An antibody Fv against an AraC-type arabinose-binding/dimerisation domain

The surface this antibody covers on its target, an AraC-type arabinose-binding/dimerisation domain-containing protein from Myxococcales, runs from a short acidic helix across several largely nonpolar strands to a stretch rich in charged side chains. The heavy chain lies mainly over the helix, and the light chain over the strands and charged stretch.

Target sequence: MTMEIAVLHRAACATVVDYRCRARPGDPAVEERHRDLSLSYVRRGSFGYRSRGAAHELVAGATLVGHAGEAYRCTHDHHGGGDECLSFQFSADALEALGAAPRPWPA

Starting antibody: VH: EVQLVESGGGLVQPGGSLRLSCAASGFTLSIYYMTWVRQAPGKGLEWIGYIGAYRGRAYYASWAKSRSTISRDTSKNTVYLQMGSLRAEDMAVYYCARGLEGNYYDLDAWGQGTTVTVSS VL: AIRMTQSPSSFSASTGDRVTITCQASESVYIYLSWYQQKPGKAPKLLIYYAKILQSGVPSRFSGSGSGTDFTLTISSLQPEDFATYYCAQDMNYPSRAKVFGGGTKVEIK

Here is the predicted structure of the unmutated complex.
Amino acid sequence: MTMEIAVLHRAACATVVDYRCRARPGDPAVEERHRDLSLSYVRRGSFGYRSRGAAHELVAGATLVGHAGEAYRCTHDHHGGGDECLSFQFSADALEALGAAPRPWPA
Amino acid sequence: EVQLVESGGGLVQPGGSLRLSCAASGFTLSIYYMTWVRQAPGKGLEWIGYIGAYRGRAYYASWAKSRSTISRDTSKNTVYLQMGSLRAEDMAVYYCARGLEGNYYDLDAWGQGTTVTVSS
Amino acid sequence: AIRMTQSPSSFSASTGDRVTITCQASESVYIYLSWYQQKPGKAPKLLIYYAKILQSGVPSRFSGSGSGTDFTLTISSLQPEDFATYYCAQDMNYPSRAKVFGGGTKVEIK
Repeated sequence: MTMEIAVLHRAACATVVDYRCRARPGDPAVEERHRDLSLSYVRRGSFGYRSRGAAHELVAGATLVGHAGEAYRCTHDHHGGGDECLSFQFSADALEALGAAPRPWPA
Repeated sequence: EVQLVESGGGLVQPGGSLRLSCAASGFTLSIYYMTWVRQAPGKGLEWIGYIGAYRGRAYYASWAKSRSTISRDTSKNTVYLQMGSLRAEDMAVYYCARGLEGNYYDLDAWGQGTTVTVSS
Repeated sequence: AIRMTQSPSSFSASTGDRVTITCQASESVYIYLSWYQQKPGKAPKLLIYYAKILQSGVPSRFSGSGSGTDFTLTISSLQPEDFATYYCAQDMNYPSRAKVFGGGTKVEIK
């Protein structure tokens, strides 16, 4: 898997991360889990996203909410390859203060 | 300059307790997560728990939860570890560490540690 | 919790050697793995986070690779100051948020 990662900014409540994926059509989809609650914006490219049995096709301009502990799978079979995402990853402590505590999985 | 200074180590008896302090300078606790890690003589690193930056909620390793308390005093820029019911296996160097800003995962600054010796 | 297995537990090397240390997770930790260096009598020092990002001030001879379950720390040309114990750590234990270190790899002078 080819993934480049850069941390653009850190704050007490969130970290801003630039993900650049170079996966190509036919690359194996690997099941992963979100570590933190995140809001990600697809800046360029596209990919498939599967979670909780639902499949989505995410293109530039799309947003994605990742829930801590949630399993997901990225796929690239229908896409030209590569994507760039800007991800805002939120600390659990800050979210609990705002009443948005993460839900356990796979509950 | 970021510095963490642990204190409060020393000789304790089995069944006793420890109260450790971690004085921070060069940054404020209000935006950083603080972690306690210990290392028994000749052994590896063992995570104890952390205290959060925003609300100061503490999280603990399962083995530590019933007998440990991590707290902080933001006015003194200091984090504390209290642990009771000490046993020989609690003999270790105790470190405090700071997480990278915005998370509690990657510990980018560490104190030099304070040694707790449990007699007999 | 996701367990970390580090190998080898120790080995001897000479200055100038290329050194490879591995960590294997019992379940996928994606990229959320870090590497620490510890010299005798000193506190650990963060080398690498997110599996491959060098911490500020860490020499470029250190590199990290891997994702999922298998991770590698490489020292391209071992220097005298690199004889130390190396630990990996993962932070993928939801909801406990536990940090789990590997057992360590001691790099000794041959």

All structures and binding effects here are computed, not measured, and may be mistaken. Numbering is sequential along each chain, not by an antibody scheme. Antibody residues are marked heavy-chain or light-chain; unmarked ones belong to the target. Each mutant is made from and compared with the template, the best design up to that point.

1. Light-chain Tyr32→Gly, in CDR-L1, sends computed binding far down. The tyrosine packs against Arg35, offering a broad ring to the long arginine side chain. Glycine leaves no such surface and may loosen the loop, and the mutant cannot be placed on the target with confidence.

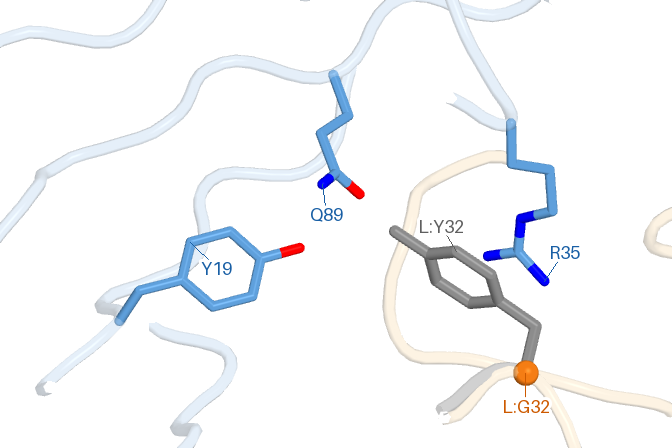
Light-chain Tyr32→Gly, laid onto the template's pose near Tyr19, Arg35 and Gln89, with the old side chain gray, the new residue orange and the target's residues blue. The close-ups each come from a single predicted structure, whose polar contacts are dashed; the description keeps to bonds found in a majority of the models.

2. Light-chain Tyr32→Gln with light-chain Asp91→Trp, in CDR-L3, ranks far lower. In the template the tyrosine rests on Arg35 and the aspartate just grazes it; the mutant has no reliable pose. Losing the ring again is a plausible cause, but so is putting a bulky tryptophan in place of a small acid.

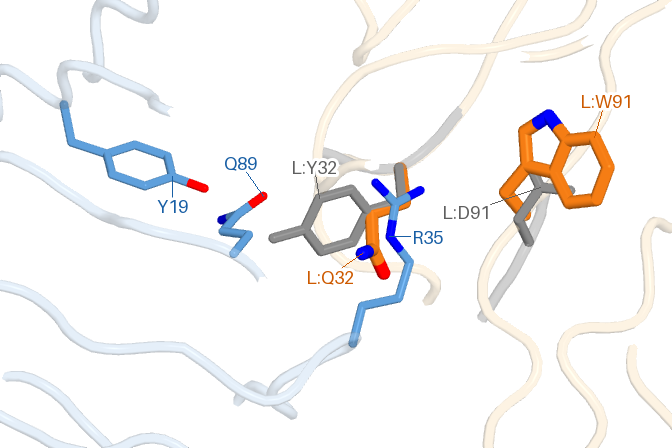
Light-chain Tyr32→Gln and Asp91→Trp, laid onto the template's pose near Tyr19, Arg35 and Gln89.

3. With light-chain Tyr30→His, in CDR-L1, predicted affinity is higher. The tyrosine lies against Met3 and Glu32, the histidine against Glu32 alone. A shorter ring may fit better beside the glutamate, though the contacts do not explain the gain. This mutant becomes the template.

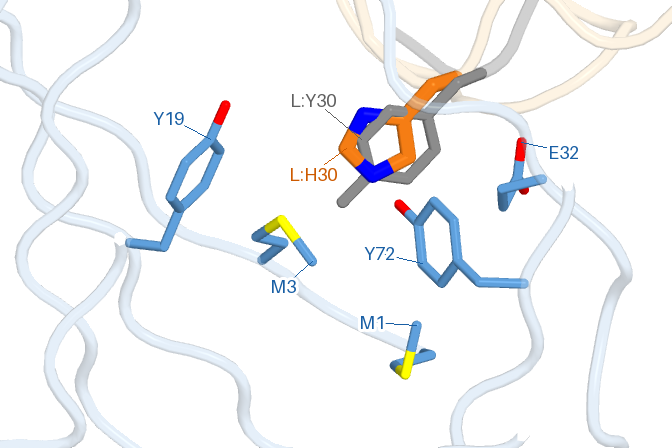
Light-chain Tyr30→His among Met3, Tyr19, Glu32 and Tyr72.

4. Heavy-chain Tyr59→Ile, in CDR-H2, together with light-chain Ser28→Tyr, in CDR-L1, ranks lower. Isoleucine cannot keep the old hydrogen bond to Glu96 and finds no lasting contact. The new tyrosine packs on Val30 and Glu32 but gives up the serine's hydrogen bond to Glu32. Heavy-chain Arg55 also leaves Ala97. Each swap removes a bond to a carboxylate, so either could be responsible.

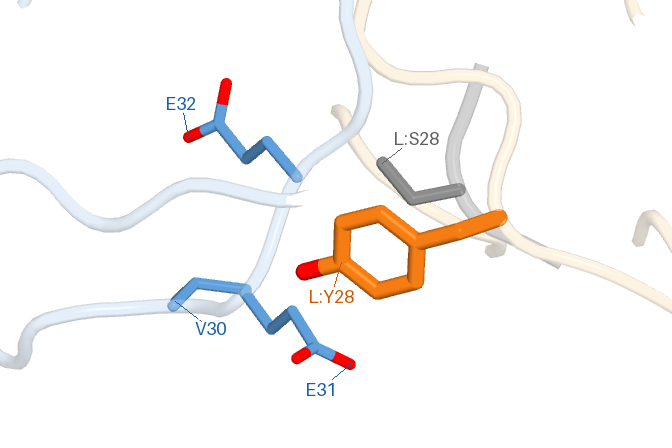
Light-chain Ser28→Tyr beside Val30, Glu31 and Glu32.

5. Heavy-chain Tyr105→Asn, in CDR-H3, leaves computed binding about level. The tyrosine packs on Arg35 and hydrogen-bonds to it, whereas the shorter asparagine holds no steady contact. At the helix, heavy-chain Tyr33 gains a hydrogen bond to Asp93, while heavy-chain Tyr54 and Tyr59 lose theirs to Asp93 and Glu96. This ring on Arg35 appears dispensable here, but the template stays as it is.

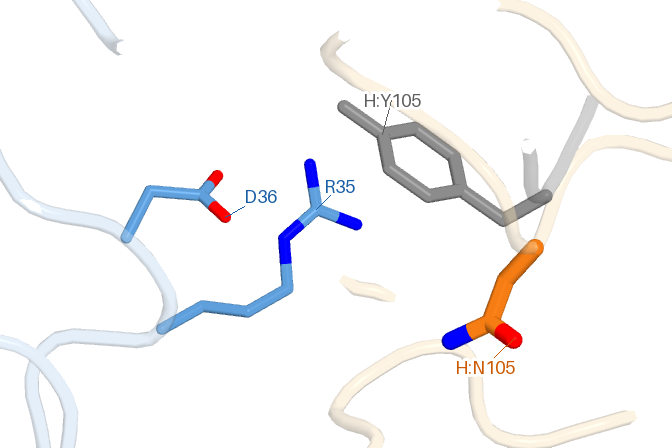
Heavy-chain Tyr105→Asn next to Arg35 and Asp36.

6. Computed binding goes down with heavy-chain Gly102→Val, also in CDR-H3. The glycine only brushes Ala11, Ala12, Thr15 and Ser91. Valine packs on Val7, but light-chain Ile31 leaves Tyr19, and hydrogen bonds vanish from heavy-chain Tyr105 to Arg35 and from light-chain Lys52 to the Met3 backbone. Such scattered losses suggest that the branched side chain nudges the antibody out of position.

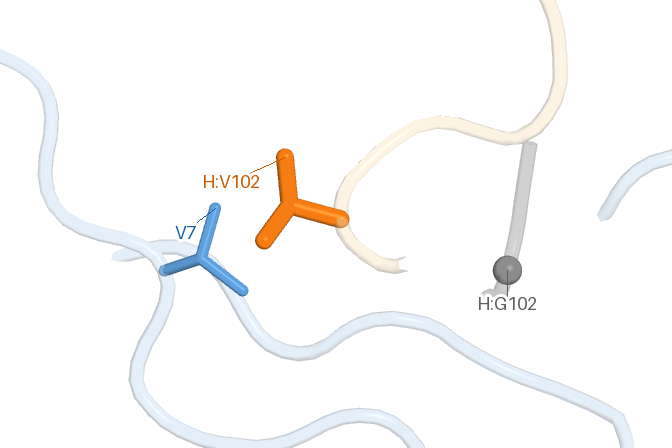
Heavy-chain Gly102→Val near Val7, with the template laid onto the mutant's pose.

7. Heavy-chain Arg55→Thr, in CDR-H2, ranks higher. The arginine lies along Glu96 and Ala97 and hydrogen-bonds to their backbone. Threonine still packs on both, and also sits against Asp93, bonding to it through backbone and side chain alike. A short hydroxyl donor seems to suit this aspartate, outweighing the lost positive charge. Elsewhere light-chain Ile53 gains Ala6, while heavy-chain Tyr54 leaves Ala97 and heavy-chain Tyr105 loses its bond to Arg35. The swap is carried forward.

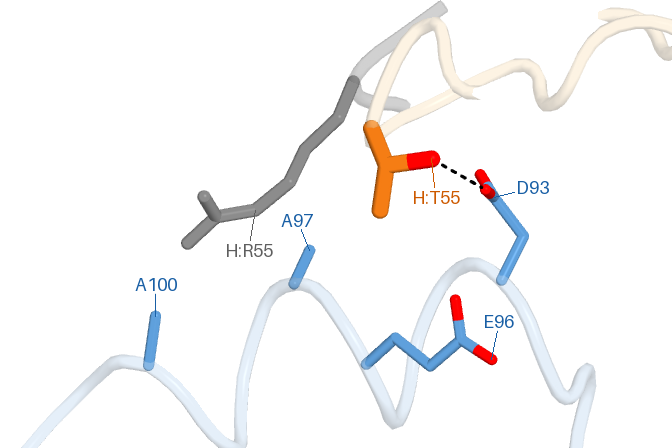
Heavy-chain Arg55→Thr beside Asp93, Glu96 and Ala97.

8. Pairing heavy-chain Tyr54→Ala, in CDR-H2, with light-chain His30→Phe leaves predicted affinity much the same. Alanine gives up the ring's contacts with Ala12 and Ala94 but keeps the packing and backbone hydrogen bond at Asp93. Phenylalanine adds Met3 and Tyr19 to the Glu32 contact. Nearby, heavy-chain Tyr33 and light-chain Asp91 gain bonds to Asp93 and Arg35 respectively, and light-chain Tyr94 trades Ala68 for Arg33. The swaps could be neutral or could cancel; neither is kept.

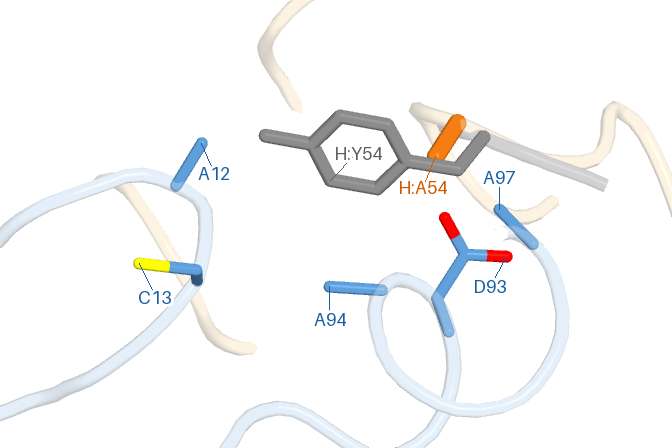
Heavy-chain Tyr54→Ala near Ala12, Asp93, Ala94 and Ala97.

9. Light-chain His30→Phe alone ranks about level with the template. The ring again reaches Met3 and Tyr19 as well as Glu32, to no evident benefit. Histidine's polarity therefore seems unnecessary, and its earlier advantage may lie in shedding the tyrosine hydroxyl. The result also implies that the heavy-chain alanine in the previous mutant costs little.

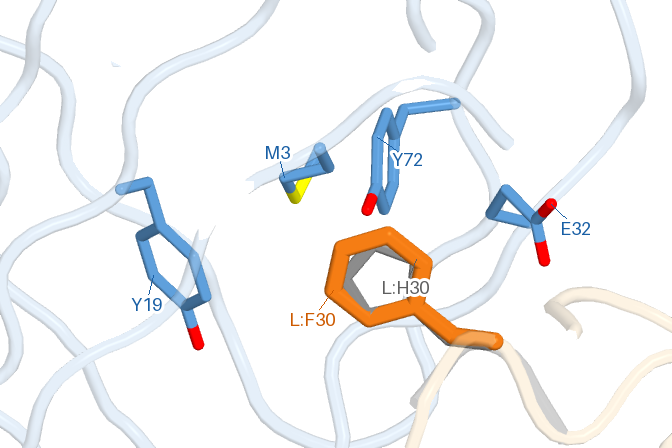
Light-chain His30→Phe among Met3, Tyr19, Glu32 and Tyr72.

10. For light-chain Ser28→Tyr on its own, predicted affinity is lower. The serine's hydrogen bond to Glu32 gives way to packing on Val30. A small hydroxyl close to the backbone seems better placed for this glutamate than one at the end of a ring, and the swap could account for the drop in mutant 4.

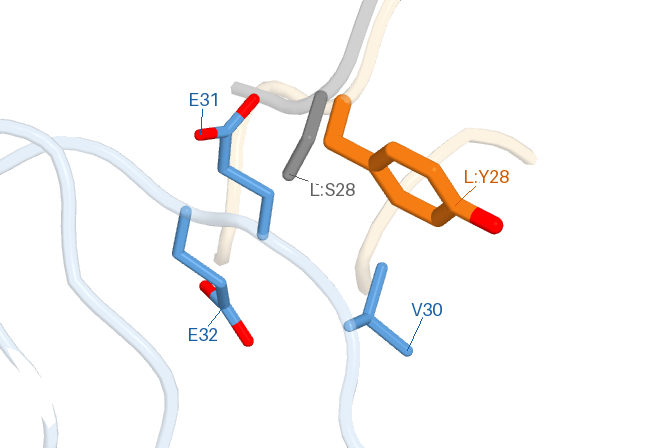
Light-chain Ser28→Tyr on its own, beside Val30, Glu31 and Glu32.

11. Heavy-chain Tyr54→Phe makes no clear difference to computed binding. Both rings pack on Ala12, Asp93 and Ala94, and the backbone hydrogen bond to Asp93 persists. That bond is shared by tyrosine, phenylalanine and alanine, so the position probably contributes mostly through its main chain. The template keeps tyrosine.

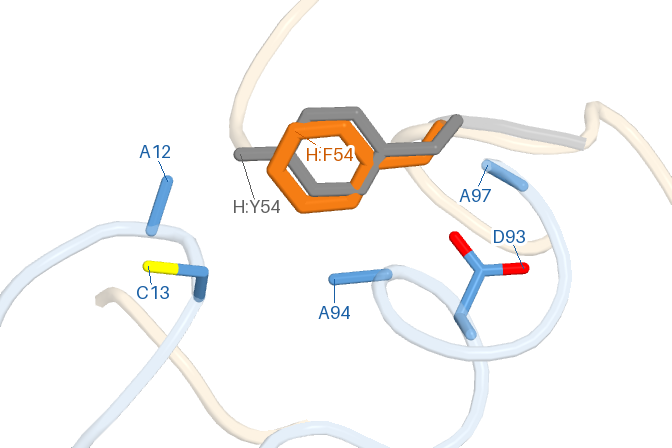
Heavy-chain Tyr54→Phe near Ala12, Asp93, Ala94 and Ala97.

12. Computed binding goes up with heavy-chain Glu101→Tyr, in CDR-H3, plus light-chain Lys52→Ser, in CDR-L2. The glutamate touches Ala11, while tyrosine covers both Ala11 and Arg10. Serine gives up the lysine's packing on Ile5 and its bond to the Met3 backbone. Around them, light-chain His30 packs on Tyr19, light-chain Tyr32 hydrogen-bonds to it, and heavy-chain Tyr33 bonds to Asp93, although heavy-chain Tyr59 releases Glu96. A ring against arginine is an appealing explanation, but neither swap is tested alone. Both enter the template.

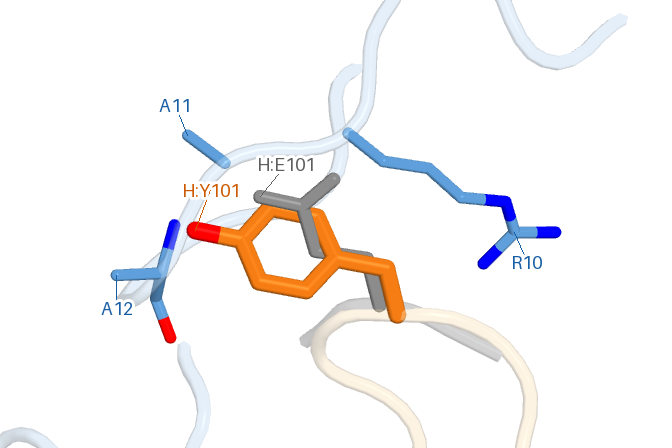
Heavy-chain Glu101→Tyr next to Arg10, Ala11 and Ala12.

13. Light-chain Tyr49→Ser, in the framework, ranks lower. Tyrosine hydrogen-bonds to Arg10, which serine scarcely reaches, so the hydroxyl probably needs the ring's length. Heavy-chain Tyr105 also loses Asp36, and light-chain Arg97 exchanges its bond to the Arg35 backbone for a salt bridge with Glu96. New packing of light-chain Ile53 on Val7 does not appear to compensate.

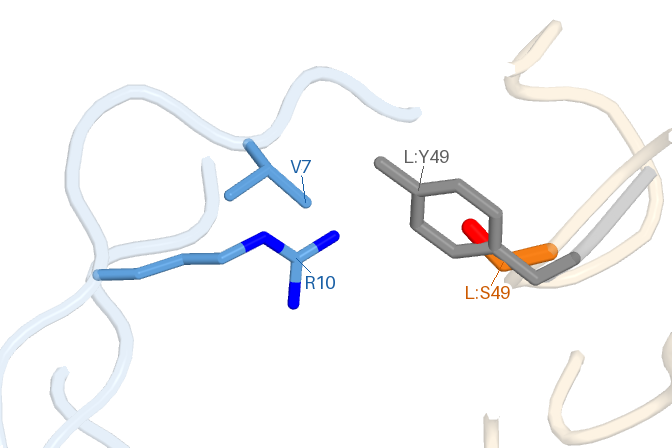
Light-chain Tyr49→Ser near Val7 and Arg10.

14. Predicted affinity is lower for heavy-chain Tyr33→Asp, in CDR-H1, combined with light-chain Arg97→Leu, in CDR-L3. The tyrosine hydrogen-bonds to Ser91 and Asp93 and packs on the latter; aspartate instead brings a like charge close to Asp93. Leucine loses the arginine's salt bridge with Asp36 and its bond to the Arg35 backbone. Other contacts shift in both directions, including loss of the bond from light-chain Tyr32 to Tyr19. Both swaps look ill suited to acidic neighbours, but their shares cannot be separated.

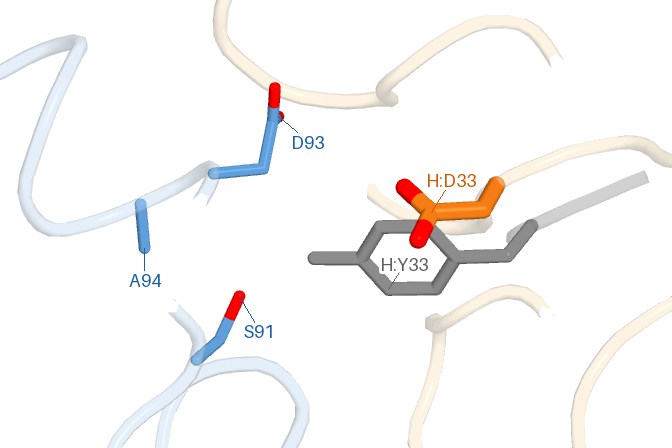
Heavy-chain Tyr33→Asp beside Ser91, Asp93 and Ala94.

15. With light-chain Met92→Glu, in CDR-L3, computed binding goes down sharply. Methionine packs on Arg33 and Arg35, and glutamate, despite its complementary charge, holds neither. Light-chain Asn93 moves against Arg35, but light-chain Arg97 abandons Arg35 and Asp36 for Glu96, and light-chain Tyr49 loses its bond to Arg10. The site probably calls for nonpolar packing along the arginines, where a carboxylate would be costly to strip of water.

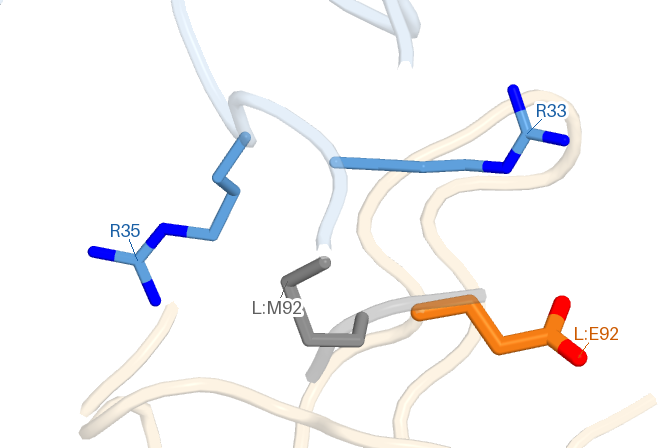
Light-chain Met92→Glu beside Arg33 and Arg35.

The best design is mutant 12, which carries heavy-chain Arg55→Thr and Glu101→Tyr with light-chain Tyr30→His and Lys52→Ser. It ranks far higher than the starting antibody, and its interface is predicted with confidence.

Final antibody: VH: EVQLVESGGGLVQPGGSLRLSCAASGFTLSIYYMTWVRQAPGKGLEWIGYIGAYTGRAYYASWAKSRSTISRDTSKNTVYLQMGSLRAEDMAVYYCARGLYGNYYDLDAWGQGTTVTVSS VL: AIRMTQSPSSFSASTGDRVTITCQASESVHIYLSWYQQKPGKAPKLLIYYASILQSGVPSRFSGSGSGTDFTLTISSLQPEDFATYYCAQDMNYPSRAKVFGGGTKVEIK

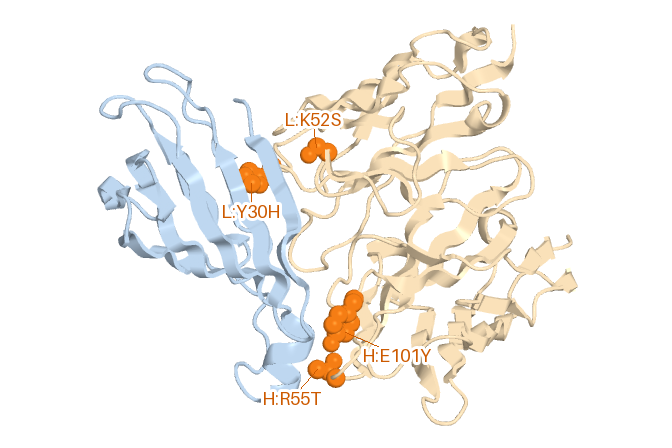
The final complex, with the target pale blue, the antibody pale orange and the side chains that differ from the start as orange spheres.

On this target, the predictions favor uncharged packing against the arginines. Light-chain Tyr32 and Met92 cover Arg35 and, in the methionine's case, Arg33, and the largest predicted losses come in mutants that replace them. Arg10 takes a hydrogen bond from light-chain Tyr49 and packing from heavy-chain Leu100 and Tyr101, the last adopted only as part of a pair.

At the acidic residues, they favor well-placed donors: heavy-chain Thr55, Tyr33 and the CDR-H2 backbone for Asp93, and light-chain Ser28 for Glu32. Heavy-chain Arg57 and light-chain Arg97 supply modelled salt bridges to Glu96 and Asp36, and light-chain Ile31, Tyr50 and Ile53 cover the nonpolar strands, though none of these five is swapped alone. Light-chain position 30 accepts histidine or phenylalanine, and heavy-chain positions 54 and 105 tolerate smaller side chains.

The predictions argue against bulk at heavy-chain Gly102 or light-chain Ser28, against shortening light-chain Tyr32 or Tyr49, and against an acid in place of light-chain Met92 or, less certainly, facing Asp93.